The target was an HTH luxR-type domain-containing protein from Sphingobacterium.

Target sequence: MRKENDEANLIQALSIGKQAVLPKLYERYADRIFDVSFHLLKDTGWSEDVVQEVFVKLWTNRESIKQDVDLWPFLYVLTKRECFNKLRSIKRSHSAFELLYYHIEHHSDRADGLIERKELADEIENYLAQLPEQQKLVFTLSRIEGIPHNQIAAELNLSKNTVKNHLARASKHLKQVRSGRNPLLSLFFYFF

Starting minibinder: MTPEEYRRLVRLYGKYRRAKQLAANPRLSPEARRGFRERADEFAAEFDRIPEEDRQPVYAAFAQ

Computed backbone of the complex, before any changes:
């Protein structure tokens, strides 16, 4: 049975670099990290890779972790980010559409629970139509076409900060759209 | 073995496997790797106390 002040002590030990704390945090959280990863990736080996990366990144970023943070919400976000990095790595794709289609084709269990490729593309286009034109263009070039921010800036004659601001505003707007409640679209807009 | 006991053993063996992988990860310091090795040994010792007939289905779950 774990006490609340035990977690606070572990976070404190982690932030000051006591490496012996990592195995204790592992015992507490590794199963939950694996379960989240397996839900998204449907592959034991890939999910084990994510657990590895989460703990390595927890260690390397330890000084940035606030003492009053709930550690699980932080680990949950980090876990989802690493799952998307893994999906991008195995597909070797710059396109969010291709990554989503790969995931649908190779890891979905039932056809009636799936969004067909046409329906997914139509929903993404509908959300994009709600953006101001320049934000739509920047979002399309960055997240759909996979073009680096500095190249987008050069092609559109914008500063890199302007490109980042357009992308941030577009992403915030799209994350606020709740139509459809498609879990794959949530993944697409949350991390891509 | 009950389904609850099976799930507990699968989780125990999974924790062992992943701790062993961290113990070999060169991006961690030698001290951290040693700590994960020690934790992996503890999980293995707990798992080894389970009757072998109950361990076999768990090994099979990770053979894929």
């Amino acid at each position: 049975m774990r006490k609340e002040n035990d977690e606070a002590n572990l976070i404190q030990a982690l932030s000051i670099g006591k490496q012996a704390v990592l195995p204790k945090l592992y015992e507490r959280y590794a199963d939950r990290i694996f379960d989240v990863s397996f839900h998204l990736l449907k592959d034991t080996g890939w999910s084990e890779d994510v657990v590895q990366e989460v703990f390595v990144k927890l260690w390397t970023n330890r000084e940035s972790i606030k003492q009053d943070v709930d550690l699980w919400p932080f680990l949950y976000v980090l876990t989802k980010r690493e799952c998307f990095n893994k999906l991008r790595s195995i597909k070797r794709s710059h396109s969010a559409f291709e990554l989503l289609y790969y995931h649908i084709e190779h890891h979905s269990d039932r056809a009636d629970g799936l969004i067909e490729r046409k329906e997914l593309a139509d929903e993404i286009e509908n959300y994009l139509a709600q953006l101001p034109e320049q934000q739509k263009l920047v979002f399309t070039l960055s997240r759909i076409e996979g073009i680096p921010h500095n190249q987008i800036a050069a092609e559109l004659n914008l500063s890199k900060n302007t490109v980042k601001n357009h992308l941030a505003r577009a992403s915030k707007h799209l994350k606020q759209v709740r139509s459809g409640r498609n879990p794959l679209l949530s993944l697409f807009f949350y991390f891509f | 073995m009950t389904p609850e006991e099976y799930r507990r053993l699968v989780r125990l063996y999974g924790k062992y496997r992943r701790a062993k992988q961290l113990a070999a990860n060169p991006r961690l310091s030698p001290e951290a790797r040693r700590g994960f090795r020690e934790r992996a040994d503890e999980f293995a010792a707990e798992f080894d106390r389970i009757p072998e007939e109950d361990r076999q289905p768990v090994y099979a779950a990770f053979a894929q």

All complex structures and binding outcomes here were computed, not measured.

## Q21R

Binder Q21, in helix 1, hydrogen-bonded to target E48 and Q52. Per the model, binding after Q21R moved neither up nor down relative to the reference, meaning the best design so far (here the starting one). The arginine lay against target D49 and Q52 and formed a salt bridge with D49. One set of polar contacts apparently replaced another of similar worth, and Q21 stayed.

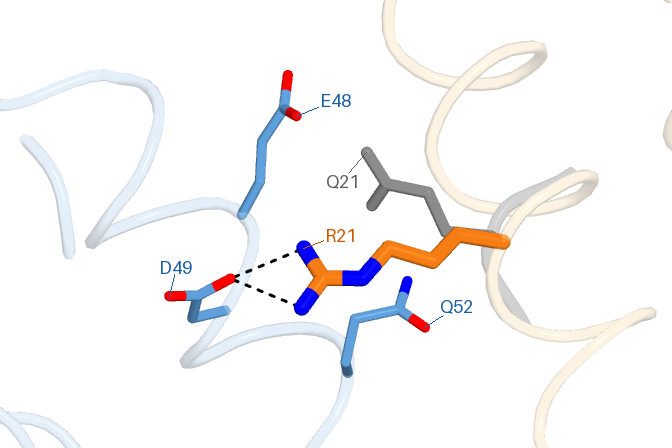
Q21R near target E48, D49 and Q52, with the old side chain in gray, the new one in orange and target residues in blue. Dashes in these pictures mark polar contacts in a single prediction; the text counts only contacts that most of the models share.

## K15E

Binder K15, in helix 1, touched target Y26 and D31 and made a backbone hydrogen bond to Y26. The K15E mutant's predicted affinity fell below that of the reference. It could not be placed reliably on the target and was dropped. A likely cause was repulsion between the new glutamate and acidic target D31.

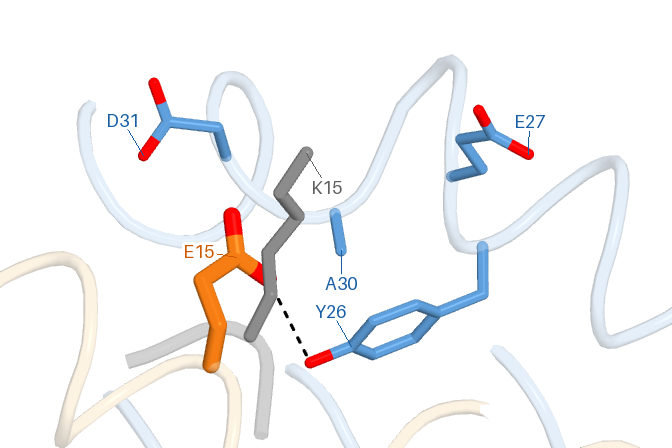
K15E with target Y26, E27, A30 and D31.

## A19R

Binder A19, in helix 1, sat against target Y26 and shared a backbone hydrogen bond with it. When A19R was compared with the reference, its modelled binding was judged far worse. No dependable complex emerged, and the swap was rejected. Arginine probably needed more room than was available where the helix ran close to the target's tyrosine.

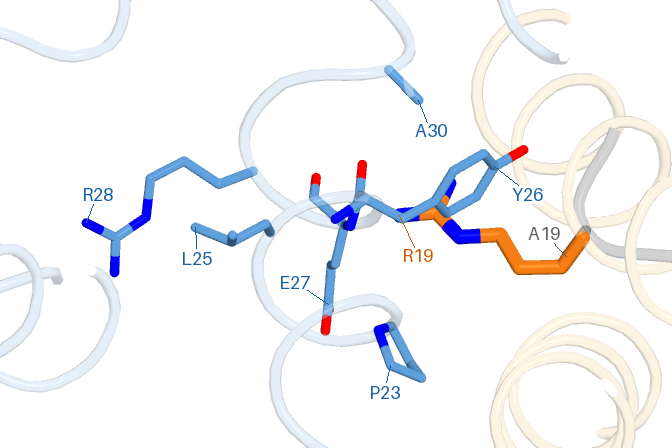
A19R laid onto the earlier design's pose, with target P23, L25, Y26, E27, R28 and A30.

## E31Y

Binder E31, in helix 2, only grazed target Q19. With E31Y, predicted binding deteriorated versus the reference, so the glutamate remained. The mutant's position on the target was uncertain, and the faint original contact did not explain the loss.

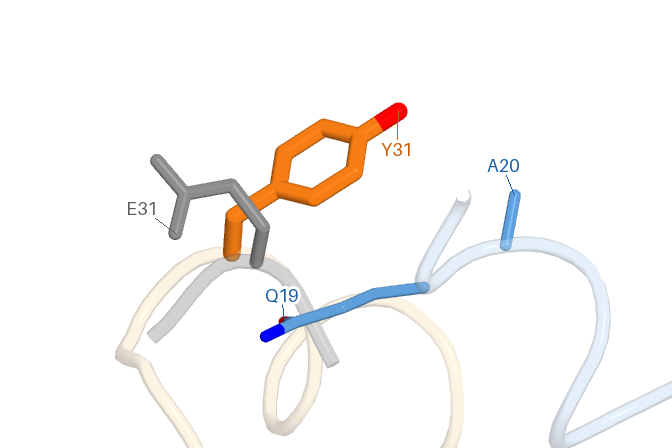
E31Y laid onto the earlier design's pose, beside target Q19 and A20.

## R27I

Binder R27, in the loop after helix 1, formed a salt bridge with target E53 and rested on V56. In the model, R27I moved binding sharply downward from the reference. The mutant had no convincing docked arrangement and was set aside. Isoleucine is nonpolar and shorter than arginine, so it presumably lacked both the charge and the reach to tie this loop to target E53.

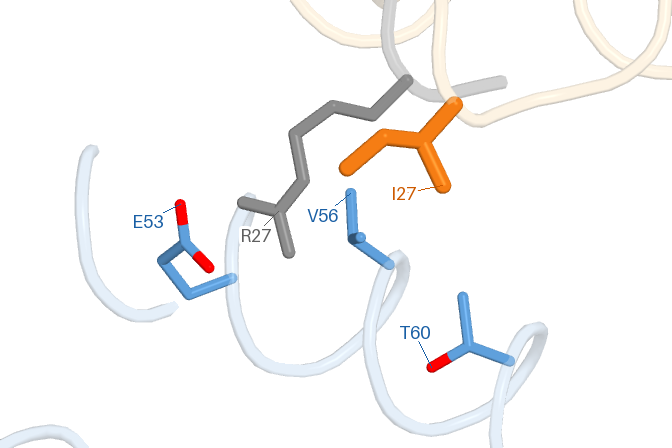
R27I with target E53, V56 and T60.

## R11M

Binder R11, in helix 1, paired with target D35 in a salt bridge. The R11M mutant's computed affinity slipped below the reference's. Its contacts could not be assigned with confidence, and R11 was kept. Methionine is long and flexible but uncharged, which suggested that the positive charge mattered here.

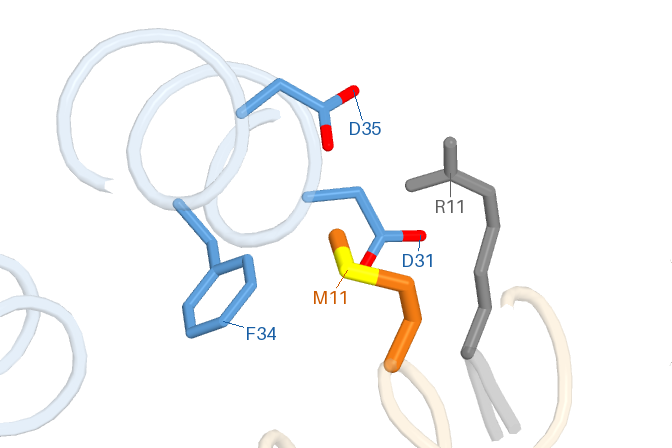
R11M with target D31, F34 and D35.

## R18I

Binder R18, in helix 1, lay against target Y26, F34, E48 and V51, with a salt bridge to D31 and a backbone hydrogen bond to Q52. Set against the reference, R18I was predicted to bind far better, and it became the new reference.

The isoleucine contacted target Y26, E48, V51 and Q52, while binder F62 gained a contact with target E48. The salt bridge was gone. Target Y26 and V51 offered a largely nonpolar surface, which probably suited a hydrophobic side chain better than a charged group that is costly to remove from water.

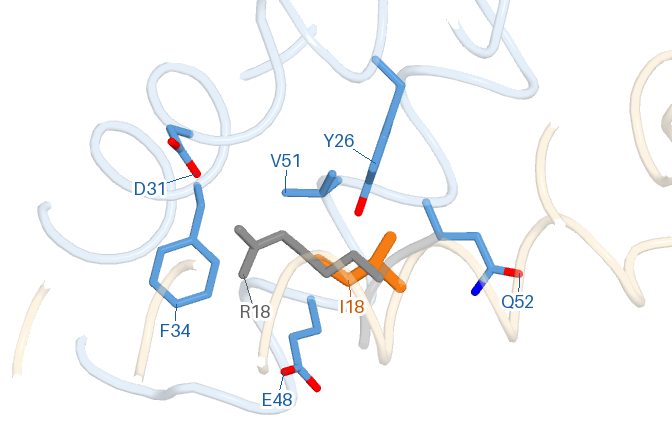
R18I among target Y26, D31, F34, E48, V51 and Q52.

## I18M

The newly installed binder I18, which touched target Y26, E48, V51 and Q52, was swapped for methionine. Modelled binding held steady versus the reference, and I18 stayed.

Methionine kept target Y26, E48 and V51 and reached F34 instead of Q52. Elsewhere, binder S29 gained hydrogen bonds to target Q19, while binder E31 and F62 lost their respective contacts with target Q19 and E48. The site seemed to favor hydrophobic character without demanding one exact shape.

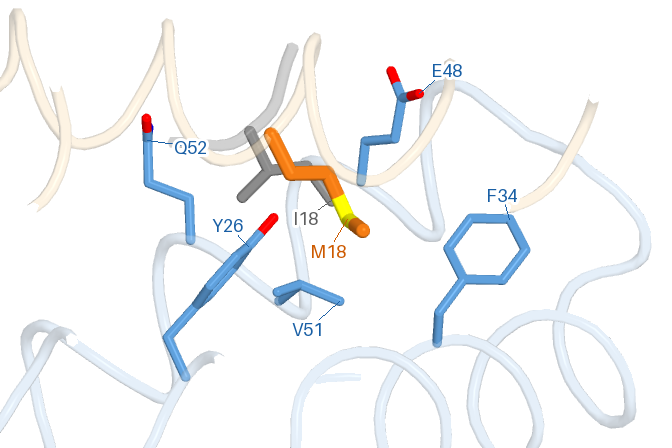
I18M among target Y26, F34, E48, V51 and Q52.

## F43Y

Binder F43, in helix 2, leaned on target Y26. According to the model, F43Y moved binding upward from the reference, and the swap was carried forward alongside R18I.

The tyrosine likewise leaned on target Y26, so this mutant's contacts did not account for the gain. Tyrosine preserves the aromatic ring and adds a hydroxyl, which may have suited the polar surroundings near target E27.

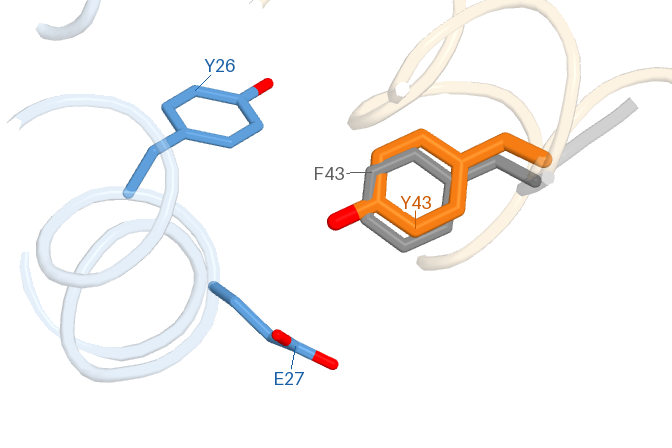
F43Y beside target Y26 and E27.

## F36L

In the reference, binder F36 in helix 2 covered target L22, P23 and Y26. The F36L mutant's expected affinity sank below the reference's, and the swap was not kept.

Leucine still met target L22 and Y26 but missed P23. New contacts from binder L28 to target L22 and from binder A32 to target W59 evidently did not compensate. The broad phenyl ring probably covered this hydrophobic patch more fully.

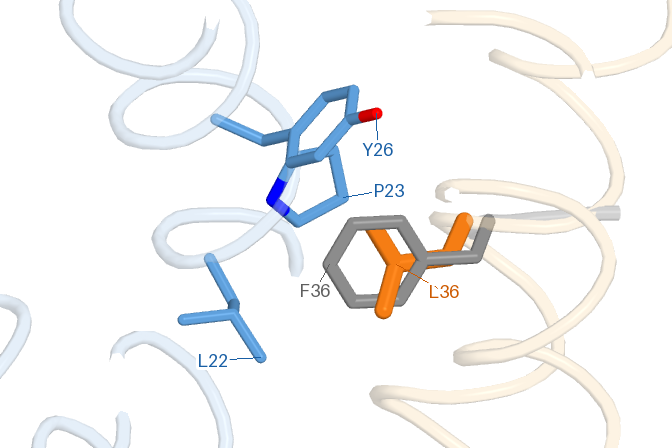
F36L with target L22, P23 and Y26.

## G14N

Binder G14, in helix 1, made only marginal contact with target Y26 and E48. G14N was weighed against the reference, and its predicted binding was judged about equivalent. The asparagine reached target F34. There appeared to be room for a side chain, though a polar amide against a nonpolar ring may have offered little. G14 was retained.

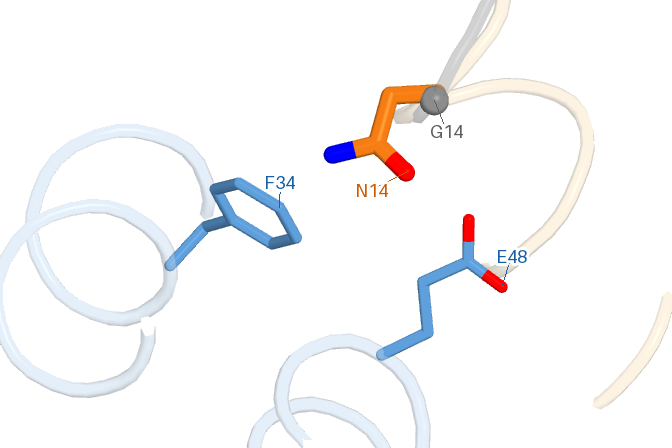
G14N with target F34 and E48.

## R11E

Binder R11, still salt-bridged to target D35, was swapped for glutamate. Computed binding deteriorated severely versus the reference, and the mutant was discarded.

The binder adopted a different pose, in which E11 touched target Y26 and sat near the like charge of target E27. Reversing the charge probably turned attraction to target D35 into repulsion, disfavoring the original placement.

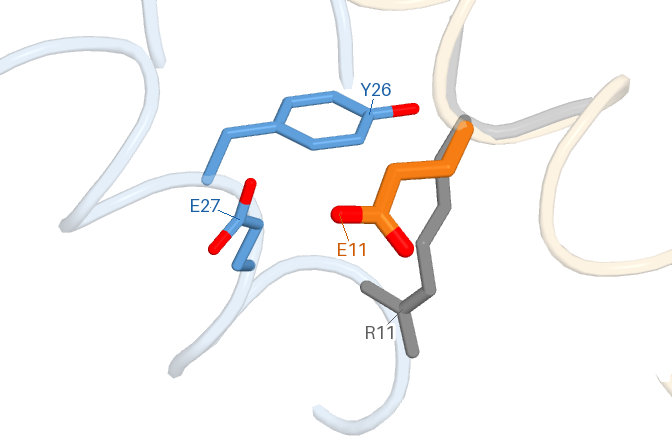
R11E with target Y26 and E27, the old binder laid onto the new pose.

## R11Y

Tyrosine was then tried in place of binder R11, the partner of target D35. Per the model, binding dropped far below the reference, so arginine remained.

The tyrosine lay on target D31, with no salt bridge. Farther along helix 1, binder A19 lost its packing and backbone hydrogen bond with target Y26, and binder L22 lost target F55. As with methionine and glutamate, the simplest reading was that this position needed a positive charge facing target D35.

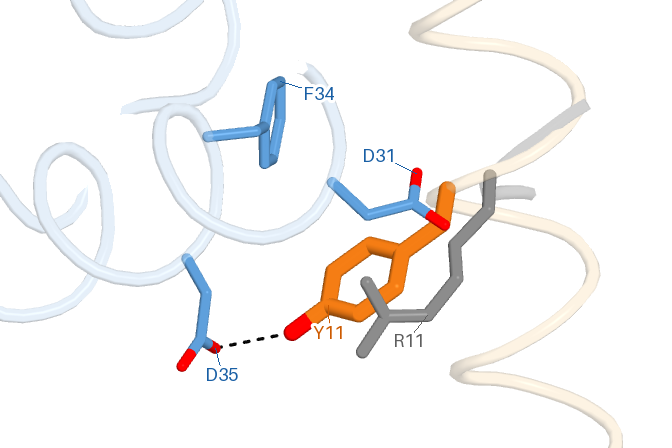
R11Y with target D31, F34 and D35.

## R27V

Binder R27, which bridged to target E53 and lay across V56, was swapped for valine. The mutant's predicted affinity came in below the reference's, and it was not adopted.

Valine merely brushed target Q19 and V56. Binder L28 also lost target V56, and binder E31 lost target Q19. A short, uncharged side chain seemed unable to hold the loop against the target.

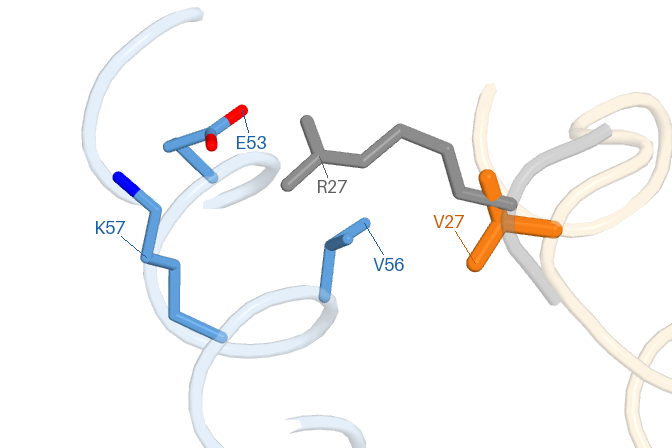
R27V with target E53, V56 and K57.

## R27N

R27N put a small polar residue in place of the same binder arginine, with its contacts to target E53 and V56. Compared with the reference, its modelled binding was judged much worse, and R27 stayed.

The asparagine only skimmed target Q19. Binder L28 came off target V56 and W59, and binder L22 came off target F55. There were new backbone hydrogen bonds from binder S29 to target Q19 and from binder A61 to target T44, and binder A32 met target Q19. Polarity alone was apparently no substitute for arginine's charge and length, which isoleucine and valine also lacked.

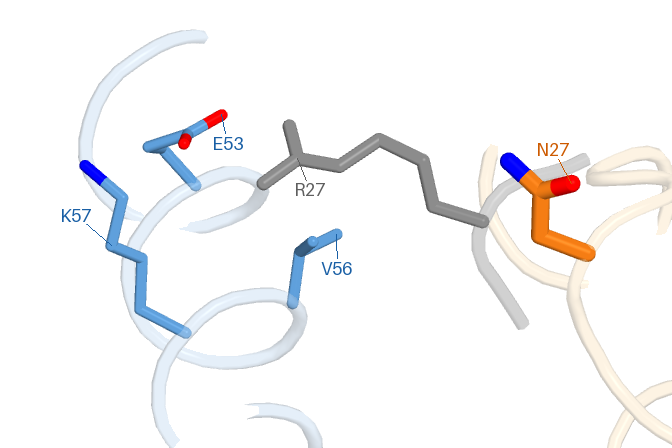
R27N with target E53, V56 and K57.

## A32I

Binder A32, in helix 2, scarcely reached target Q19. With A32I, predicted binding improved over the reference, and this mutant took its place.

Isoleucine packed against target Q19, L22 and W59. Binder E31 gained a hydrogen bond to target Q19, although binder L22 lost contact with target F55. The larger hydrophobic side chain probably filled space beside target L22 and W59 that alanine had left empty.

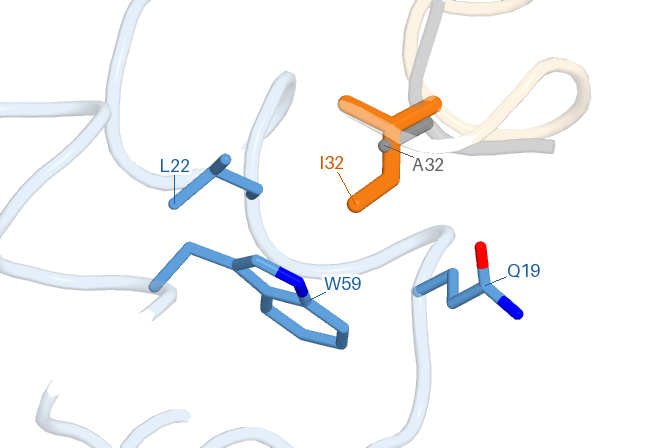
A32I with target Q19, L22 and W59.

## F36A

Binder F36, whose ring rested on target L22, P23 and Y26, was cut back to alanine. The model put binding far below that of the reference, and the swap was rejected. No trustworthy placement was found. Together with the milder loss for leucine, this suggested that the patch needed a large nonpolar side chain to cover it.

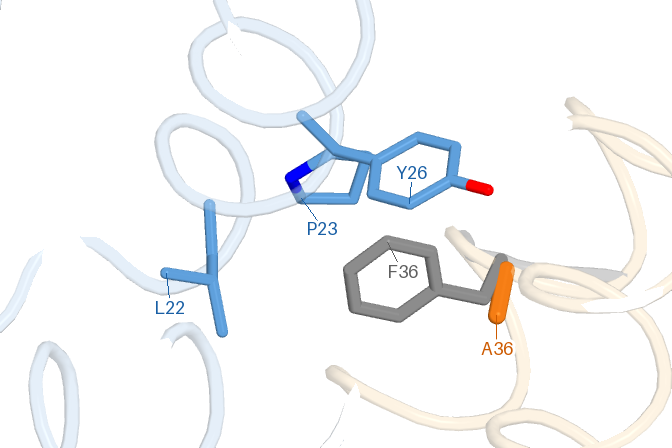
F36A laid onto the earlier design's pose, with target L22, P23 and Y26.

## Final design

The best design combined R18I, A32I and F43Y and was predicted to bind far better than the starting one.

Final sequence: MTPEEYRRLVRLYGKYRIAKQLAANPRLSPEIRRGFRERADEYAAEFDRIPEEDRQPVYAAFAQ

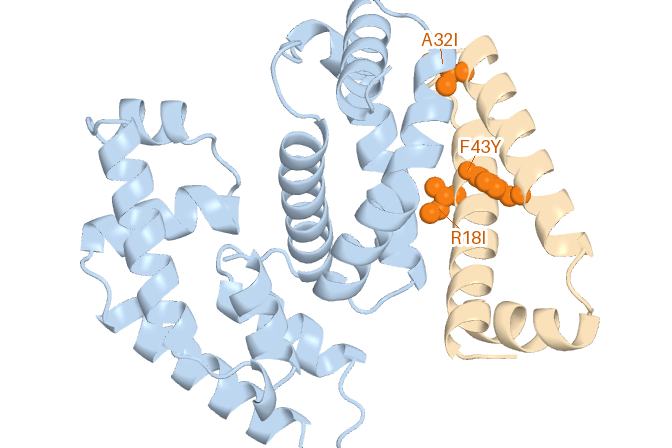
The whole final complex, with the target in pale blue, the binder in pale orange and the side chains that differ from the start as orange spheres.

## What the predictions favored

The final interface was modelled with confidence and lay on the target's helices. Target Y26 was its hub, contacted by binder I18, A19, L22, F36 and Y43. The predictions favored a hydrophobic side chain at binder position 18, with isoleucine and methionine about equal, along with a small residue at 19 and a full aromatic ring at 36. They preferred tyrosine at 43, which in the final complex also hydrogen-bonded to target E27. Binder L28 and I32 extended the nonpolar contact to target W59, with isoleucine favored over alanine at 32.

Around this core, the predictions favored positive binder residues opposite the target's acidic ones. Binder R11, K15 and R27 paired with target D35, D31 and E53, respectively. Binder R17 paired with target E48, though it was never varied. Binder positions 14 and 21 each tolerated the one swap tried.

The binder changes to avoid, by these predictions, were removing or reversing the positive charges at 11, 15 and 27, placing arginine at 18 or 19, shrinking F36 and, for unclear reasons, putting tyrosine at 31.